The target is a MerR family transcriptional regulator from Exiguobacterium: MYTISEISRLTQTTAHTIRYYEKEGLLFPSRTANGVRRYDETQLTWLRFVLRLRATHMPIEQIRQYVDLFLSSSDEHDTTNDRLRLLEAHQQTVRAQLQELQQTEQMITDKIAAYRRLHPSVSTDPVRFP

The starting binder is a 112-residue nanobody, numbered sequentially rather than by an antibody scheme: EVQLVESGGGLVQAGGSLRLSCVASGINVKYRPMAWYRQPPGNERDWVATILEETTSYADSVKGRFTVSRDNAKNTLYLQMNSLEPEDTATYYCWDYKKKIWGQGTLVTVSS

The two are predicted to dock like this:
């Protein structure tokens, strides 16, 4: 079991943000008899999932929709396909972000190599910009 | 109305096994964040296990011996307890994280 301070440190997320996610129905911490929040490994794993969705710009409202769907799922009203559609749509957004980062990393690599060829030792060499 | 009813407790010898049941009404246990807790005699409630969606987590003292599971058709949460030790003697409670409710508990006594 982790305290809120330990979870905050492990996830590099403020205690205020963690409490906000609980208030929004995205987290389910345990409570001690004195009302102190406690988190197990399952809740740490779940918080990391929520944080990754947020870091990739999934709106809070869509994350709430996902959580509400899985909490309401039953044999009569199985929400698996609805939850899958939400996650697949976000996966496409993440794939686009990954492609942009890969292109940016390559452009930076090429730029660094060009500068190293132009400025190997002496400051009197002219600087050229493509 | 939401209710949780634990059962399956009893007297068992060390090294034995028990399966506890938590029958829910007013909620669906499918995917729901739920837990087992236990209260040893004269002590506070201790966390035992959590199930959240497809993920499970266990207290170090029960890892490898206890397994939490669900039967969606019976709307029931289970705790399979194997290789029981005298230290496992407690009243066992089912907990629903969303509604923040307890069951009434079921007593497990492990004799040496």
């Amino acid at each position: 079991m982790y305290t809120i301070s330990e979870i905050s440190r492990l996830t590099q997320t403020t205690a205020h943000t963690i409490r906000y996610y609980e208030k929004e129905g995205l987290l389910f911490p345990s409570r001690t008899a004195n009302g102190v929040r406690r988190y197990d490994e399952t809740q740490l794993t779940w918080l990391r999932f929520v944080l990754r969705l947020r870091a990739t710009h999934m709106p809070i409202e869509q994350i709430r929709q996902y959580v509400d769907l899985f909490l309401s799922s039953s044999d009569e009203h199985d929400t698996t396909n609805d939850r899958l559609r939400l996650l697949e749509a976000h996966q496409q957004t993440v794939r686009a972000q990954l492609q942009e980062l890969q292109q940016t990393e390559q452009m930076i690599t090429d730029k660094i190599a060009a500068y190293r060829r132009l400025h190997p030792s002496v400051s009197t060499d002219p600087v050229r910009f493509p | 109305e939401v209710q949780l009813v634990e059962s399956g407790g009893g007297l068992v010898q060390a090294g034995g096994s028990l399966r506890l049941s938590c029958v829910a009404s007013g909620i669906n246990v499918k995917y729901r964040p739920m837990a087992w807790y236990r209260q040893p005699p004269g002590n506070e409630r201790d966390w035992v296990a959590t199930i959240l969606e497809e993920t499970t987590s266990y207290a170090d003292s029960v890892k490898g011996r206890f397994t939490v599971s669900r039967d969606n058709a019976k709307n029931t949460l289970y705790l399979q307890m194997n290789s029981l030790e005298p230290e496992d003697t407690a009243t066992y409670y089912c907990w629903d994280y969303k509604k923040k409710i307890w069951g009434q508990g079921t007593l497990v006594t492990v004799s040496s």

The site on the target includes helical residues from Glu41 to Arg52, along with Phe70, Leu71, Thr80 and Arg83. Ser30 lies in a strand, and loops supply Phe28, Pro29, Asp40 and Ser73 to Asp75. All structures and binding outcomes here are computed, not measured.

Each variant is built on the best design so far, called the reference, and compared with it.

## Variant 1: positions 50 and 97

The binder edits are threonine 50 to isoleucine and tyrosine 97 to lysine, in the binding loops CDR2 and CDR3. The starting binder has no reliable placement on the target, so its contacts are unknown. Introducing the pair lowers predicted affinity. Placement stays uncertain, leaving no structural explanation.

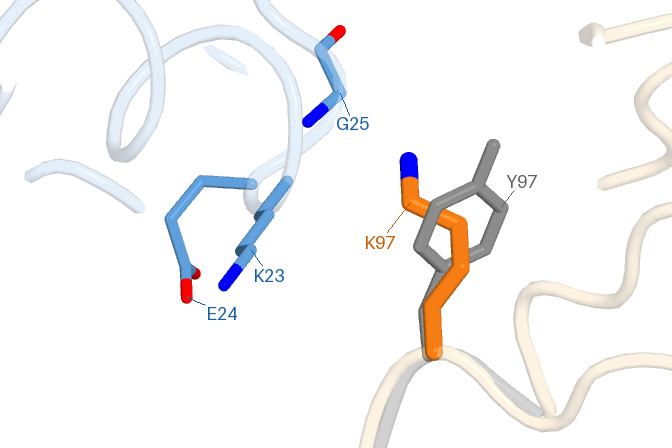
Tyrosine 97 to lysine, overlaid with the old side chain gray, the new one orange, and target Lys23, Glu24 and Gly25 blue. These views use one predicted model apiece and draw its polar contacts as dashes; some don't hold up in repeat predictions, and the text doesn't count them.

## Variant 2: position 97

The single edit is tyrosine 97 to tryptophan, again without known contacts. With this larger ring, predicted binding weakens. The complex is still too uncertain to say why.

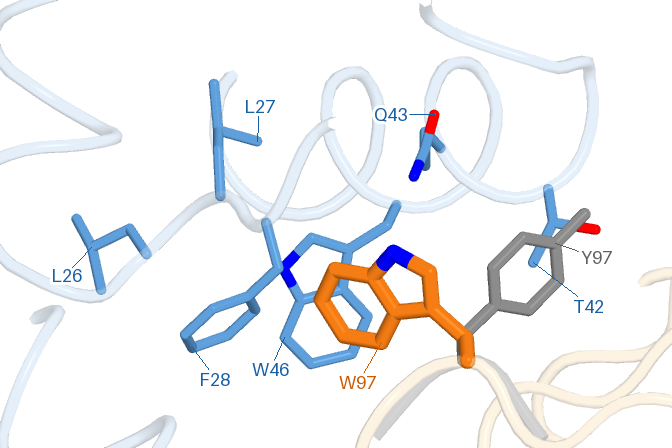
Tyrosine 97 to tryptophan, overlaid near target Phe28, Thr42, Gln43 and Trp46.

## Variant 3: positions 57 and 97

Serine 57 to proline in CDR2 accompanies tyrosine 97 to isoleucine; neither old residue has an established partner. The pair likely makes a looser binder in the model. No dependable placement emerges, and the starting design remains the reference.

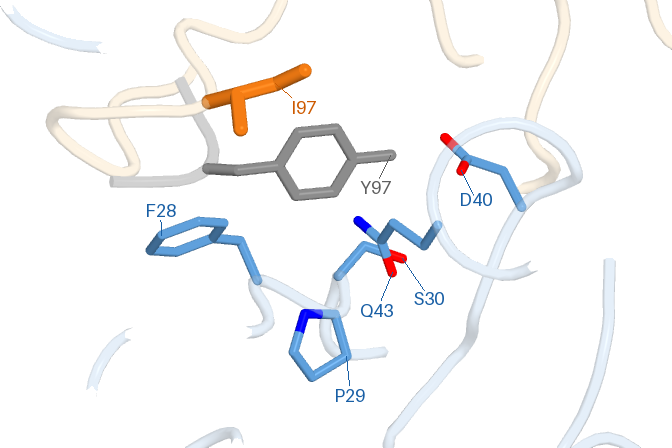
Tyrosine 97 to isoleucine, with target Phe28, Pro29, Ser30, Asp40 and Gln43.

## Variant 4: positions 30 and 53

Lysine 30 to arginine in CDR1 and glutamate 53 to aspartate in CDR2 both preserve charge, at positions whose contacts are unknown. There is reason to expect that together they make binding stronger.

The binder now settles into a defined position. Its Arg30 rests against target Ser74 and forms a salt bridge with target Asp75, while its Asp53 meets target Phe70. Arginine's flat guanidinium group pairs well with a carboxylate and may anchor the loop, though this variant cannot separate the edits. Both carry forward.

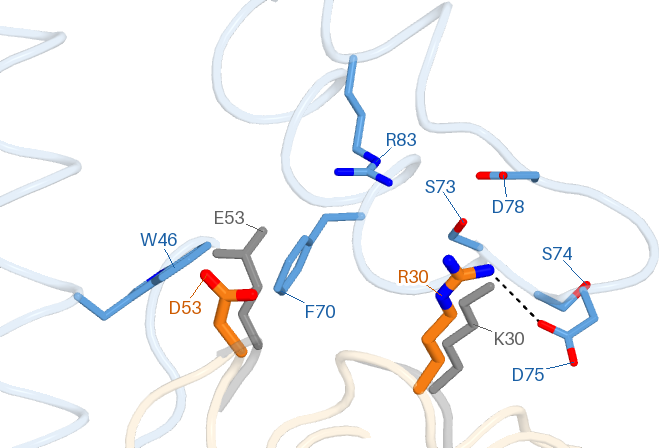
Lysine 30 to arginine and glutamate 53 to aspartate, with target Trp46, Phe70, Ser74 and Asp75.

## Variant 5: position 28

Asparagine 28 to aspartate adds a negative charge where CDR1 lies against target Ser74. In terms of predicted binding, it is an improvement over the reference. Asp28 keeps that contact, and binder Ser57 now reaches target Glu41. The local contacts do not explain the gain. The edit joins the reference.

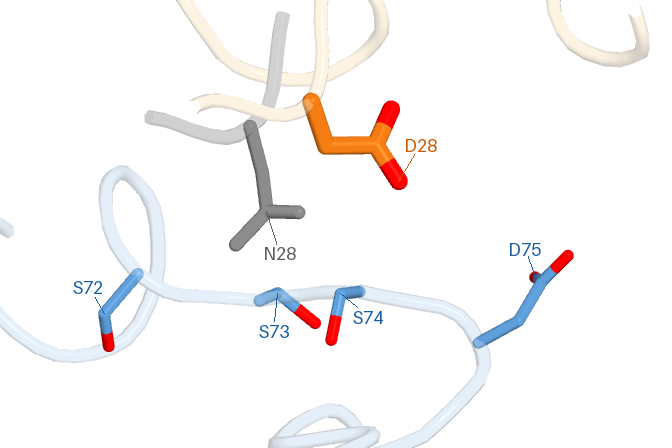
Asparagine 28 to aspartate, beside target Ser72 to Asp75.

## Variant 6: positions 31 and 55

The binder is changed by tyrosine 31 to serine and threonine 55 to proline. Tyr31, in CDR1, lies against target Phe70, Leu71 and Ser73; Thr55, in CDR2, only grazes target Thr42 and Thr45. What follows for predicted binding is severe impairment.

The binder can no longer be placed reliably. Serine may leave the hydrophobic patch uncovered, or proline may distort CDR2. Neither edit is kept.

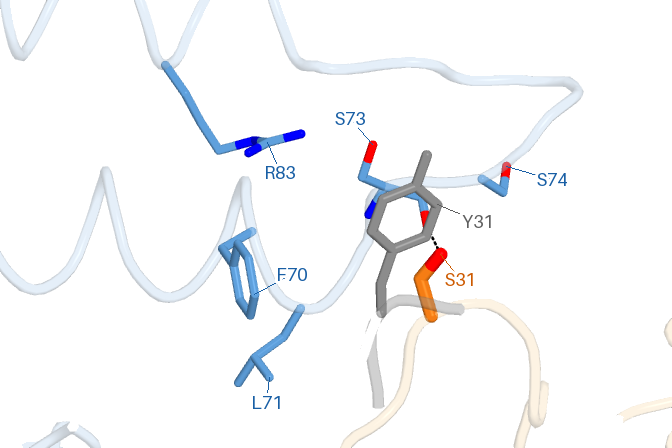
Tyrosine 31 to serine, with target Phe70, Leu71, Ser73 and Ser74.

## Variant 7: positions 30 and 97

The edits are arginine 30 to isoleucine and tyrosine 97 to lysine. Arg30 pairs with target Asp75, while Tyr97 lies along target Phe28, Pro29 and Ser30, hydrogen bonding to the serine. Introducing both lowers predicted affinity, so the reference stands.

Ile30 finds no lasting partner, and binder Pro33 leaves target Leu71. Lys97 forms a salt bridge with target Asp40 and hydrogen bonds to target Ser30 and the Phe28 backbone. Binder Asp28, Leu52 and Thr55 also gain contacts. Losing the Asp75 bridge may outweigh all this, but neither edit is isolated.

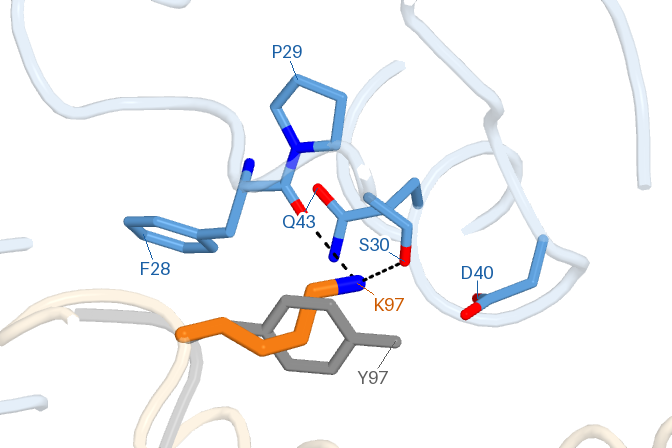
Tyrosine 97 to lysine, with target Phe28, Ser30 and Asp40.

## Variant 8: position 56

Threonine 56 to tyrosine alters a CDR2 residue in light contact with target Thr42. With this edit, predicted binding weakens sharply. The binder's position becomes uncertain, perhaps because the ring does not fit at the interface edge or disturbs the loop. Thr56 stays.

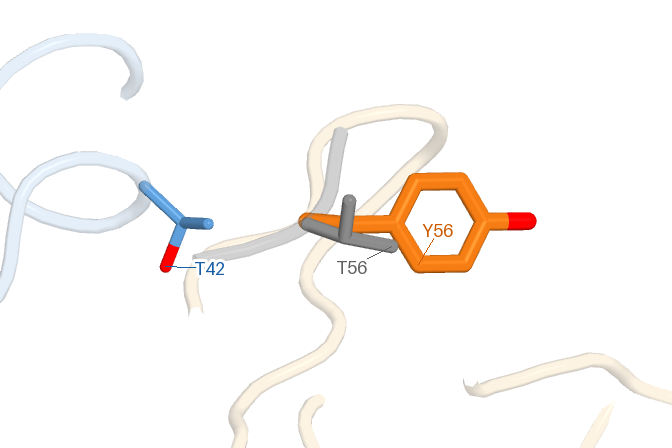
Threonine 56 to tyrosine, beside target Thr42.

## Variant 9: position 97

Tyrosine 97 to glycine removes the side chain lying along target Phe28, Pro29 and Ser30. In the model, this likely makes a tighter binder than the reference.

The binder shifts, and the Gly97 backbone hydrogen bonds to target Gln43. Binder Pro33 moves from target Leu71 onto Thr42 and Trp46. In the binder framework, Tyr37 switches its hydrogen bond from target Ser30 to Asp40, and Trp47 leaves target Met1. Glycine's small size and flexibility plausibly let the binder sit better against the helix. This becomes the reference.

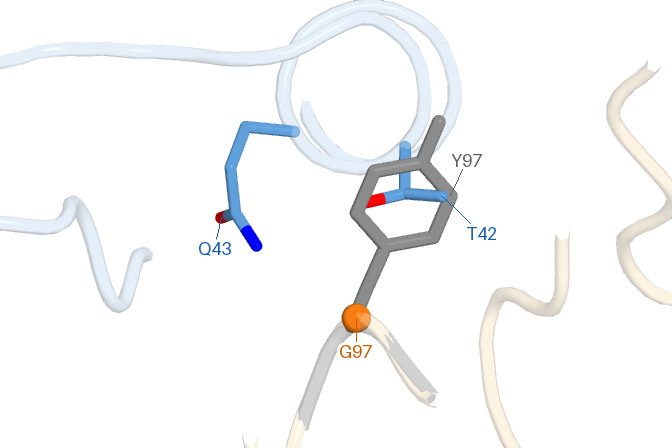
Tyrosine 97 to glycine, overlaid near target Thr42 and Gln43.

## Variant 10: position 51

Isoleucine 51 to valine shortens a CDR2 residue with no persistent target contact. There is reason to expect that it makes binding neither stronger nor weaker. Val51 also stays clear of the target, which probably explains the tolerance. The reference keeps isoleucine.

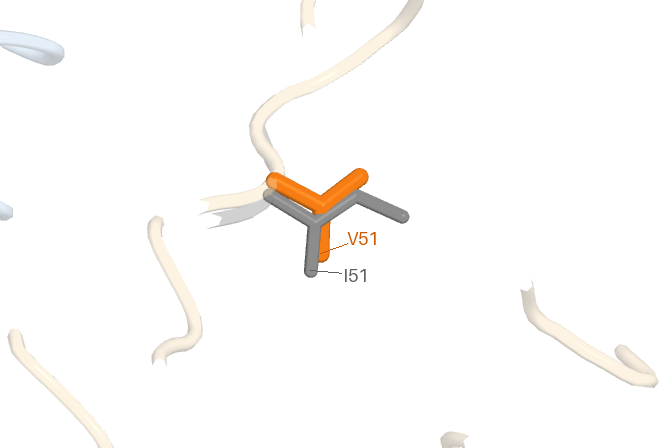
Isoleucine 51 to valine, with no target residue near enough to draw.

## Variant 11: position 33

Proline 33 to isoleucine replaces a CDR1 ring nestled among target Phe28, Thr42 and Trp46. In terms of predicted binding, it is a large step backward.

Ile33 retains only Thr42. Binder Tyr37 and Trp95 lose their hydrogen bonds to target Asp40, and binder Leu52 leaves target Thr45. New CDR2 contacts, including a salt bridge from Glu54 to target Arg52, do not compensate. Proline's compact ring seems to fit the aromatic surface while keeping other contacts aligned, and it stays.

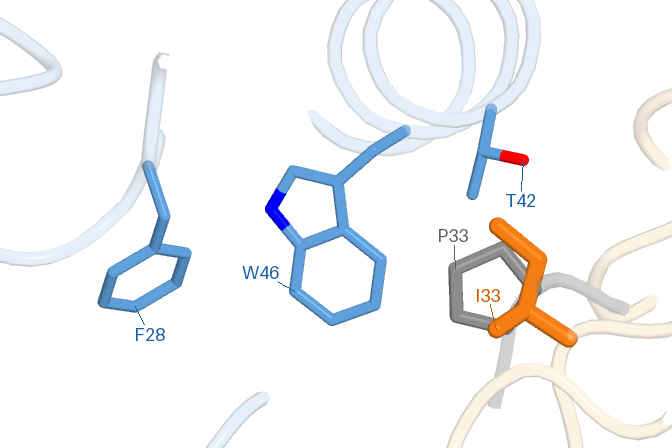
Proline 33 to isoleucine, with target Phe28, Thr42 and Trp46.

## Variant 12: position 30

The binder is changed by arginine 30 to lysine, restoring the original residue at the salt bridge with target Asp75. What follows for predicted binding is impairment.

Lys30 loses the bridge and merely brushes target Phe70. Since charge is unchanged, arginine's reach and hydrogen-bonding geometry appear to matter. This supports a role for Arg30 in variant 4, and it is retained.

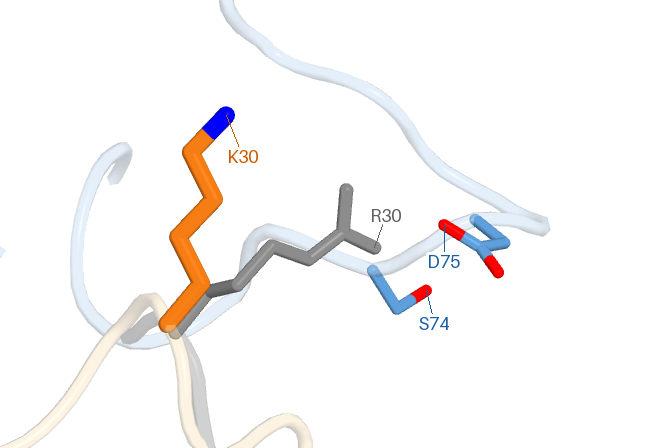
Arginine 30 to lysine, with target Ser74 and Asp75.

## Variant 13: position 34

Methionine 34 to leucine alters a CDR1 residue in marginal contact with target Thr42. Introducing it keeps predicted affinity about the same. Leu34 makes the same faint contact, although binder Pro33 loses its own with Thr42. A similar hydrophobic side chain seems acceptable here, but the reference keeps methionine.

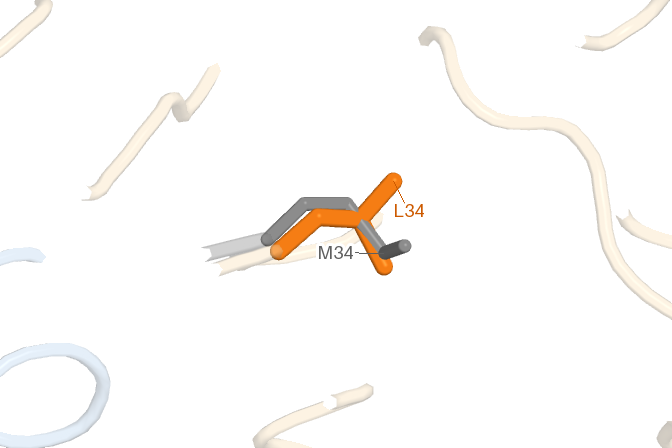
Methionine 34 to leucine, with no target residue near enough to draw.

## Variant 14: position 100

The edit is lysine 100 to leucine in CDR3. Lys100 hydrogen bonds to the backbone of target Phe28 and leans on target Ser30. With leucine, predicted binding weakens.

Leu100 still touches Ser30, but its side chain cannot donate a hydrogen bond, and binder Pro33 also loses target Phe28. The lysine amine may help secure this target loop, and Lys100 stays.

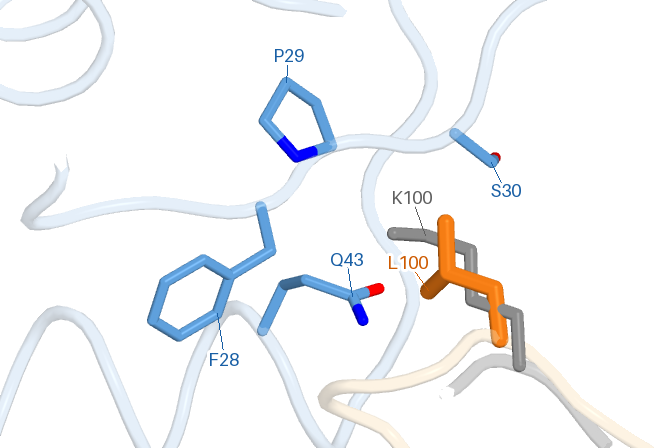
Lysine 100 to leucine, with target Phe28, Pro29, Ser30 and Gln43.

## Variant 15: position 31

Tyrosine 31 to leucine replaces the ring that now covers target Phe70, Ser73 and Ser74. The modelled result is likely a much looser binder, with no reliable placement.

Hydrophobicity alone appears insufficient: tyrosine offers both a flat face for Phe70 and a hydroxyl suited to a polar loop. Variant 6 fits this reading too. Tyr31 is retained.

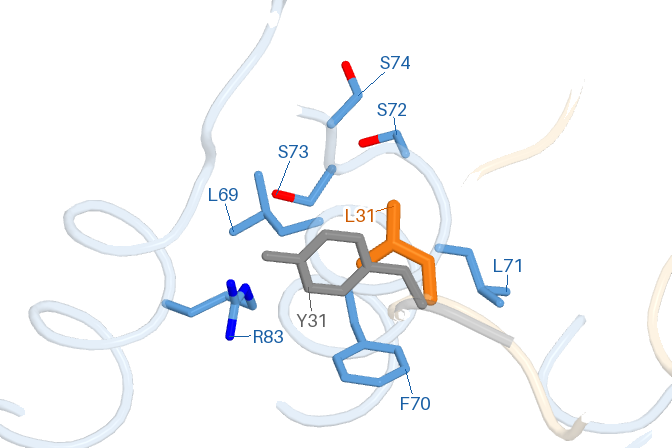
Tyrosine 31 to leucine, overlaid on the reference near target Phe70, Leu71, Ser73 and Ser74.

## Variant 16: position 33

Proline 33 to lysine changes the residue that meets target Phe28, Thr42 and Trp46. There is reason to expect that it makes binding far weaker. No dependable complex emerges. A long, charged chain probably suits this largely aromatic surface poorly and, like isoleucine, gives up proline's backbone constraint. The edit is dropped.

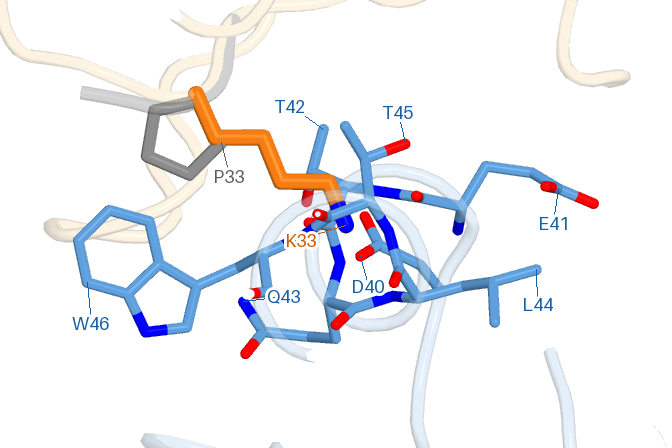
Proline 33 to lysine, overlaid on the reference near target Asp40 to Trp46.

## Variant 17: position 32

Arginine 32 to valine changes a CDR1 residue that only skims target Phe70 and Leu71. In terms of predicted binding, it is a major step backward, and placement becomes uncertain. Such light contacts do not explain the loss, though Arg32 might support the loop between binder Tyr31 and Pro33. The reference is unchanged.

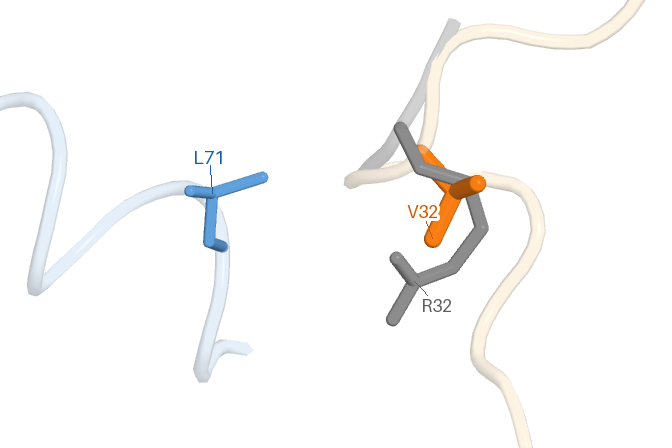
Arginine 32 to valine, overlaid on the reference near target Leu71.

## Variant 18: positions 30 and 97

The binder is changed by arginine 30 to tyrosine and glycine 97 to arginine. Arg30 pairs with target Asp75, and the Gly97 backbone bonds to target Gln43. What follows for predicted binding is heavy impairment.

Tyr30 only grazes target Phe70. Arg97 lies along target Phe28, Pro29 and Ser30 and forms a salt bridge with Asp40. The binder shifts, gaining contacts through Trp47 and Thr50, but its Pro33 leaves target Thr42 and Trp46 and its Tyr37 releases target Asp40. The lost Asp75 bridge and the altered seating may both contribute. Neither edit is kept.

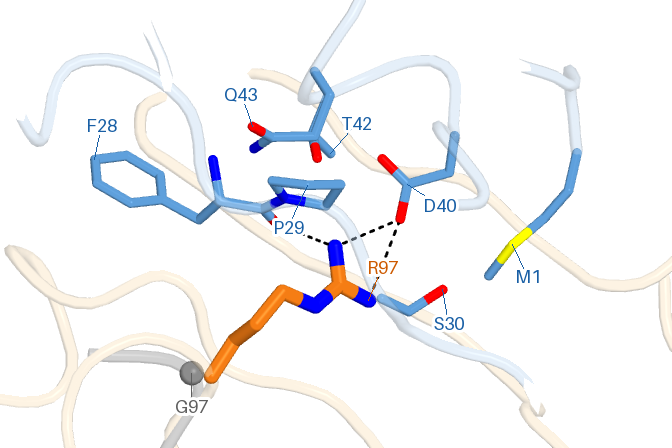
Glycine 97 to arginine, overlaid near target Phe28, Pro29, Ser30, Asp40 and Gln43.

## The best design and what the target favors

The best design is variant 9: EVQLVESGGGLVQAGGSLRLSCVASGIDVRYRPMAWYRQPPGNERDWVATILDETTSYADSVKGRFTVSRDNAKNTLYLQMNSLEPEDTATYYCWDGKKKIWGQGTLVTVSS

It carries asparagine 28 to aspartate, lysine 30 to arginine, glutamate 53 to aspartate and tyrosine 97 to glycine. It is predicted to bind far better than the start, with a confidently modelled interface.

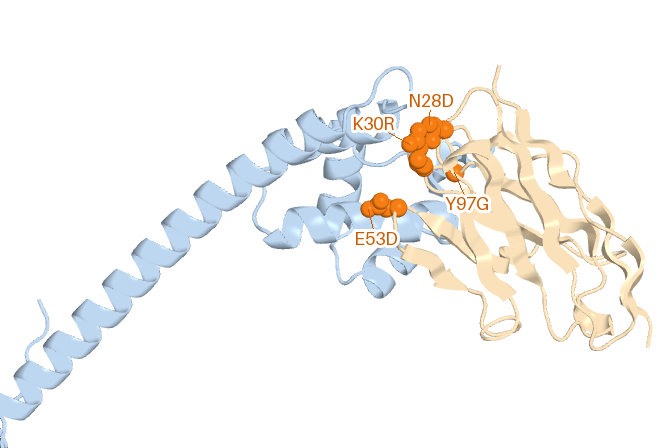
The final complex, with the target pale blue, the binder pale orange and side chains that differ from the start as orange spheres.

The predictions favor a CDR1 with arginine at 30 to pair with target Asp75, tyrosine at 31 to cover target Phe70 and the adjoining serines, and proline at 33 against target Phe28, Thr42 and Trp46. They also favor binder Arg32 and Asp28, for unclear reasons; Asp28 even sits near the like charge of target Asp75. The separate value of binder Asp53 is untested.

In CDR3, they favor glycine at 97, with its backbone bonded to target Gln43, and lysine at 100 to reach the target Phe28 backbone. Binder Tyr37 and Trp95 hydrogen bond to target Asp40, while binder Trp47, Thr50 and Leu52 line the helix, with Leu52 against target Trp46, Phe49 and Phe70. None of these supporting residues is edited alone, so their roles rest on the modelled contacts.

Conservative edits at binder positions 51 and 34 appear neutral. The predictions argue against tyrosine at 56, large side chains at 97, and the tested replacements for Arg30 through Pro33. They also give no support to gaining a new salt bridge at the cost of the Asp75 pairing or the fit around binder Pro33.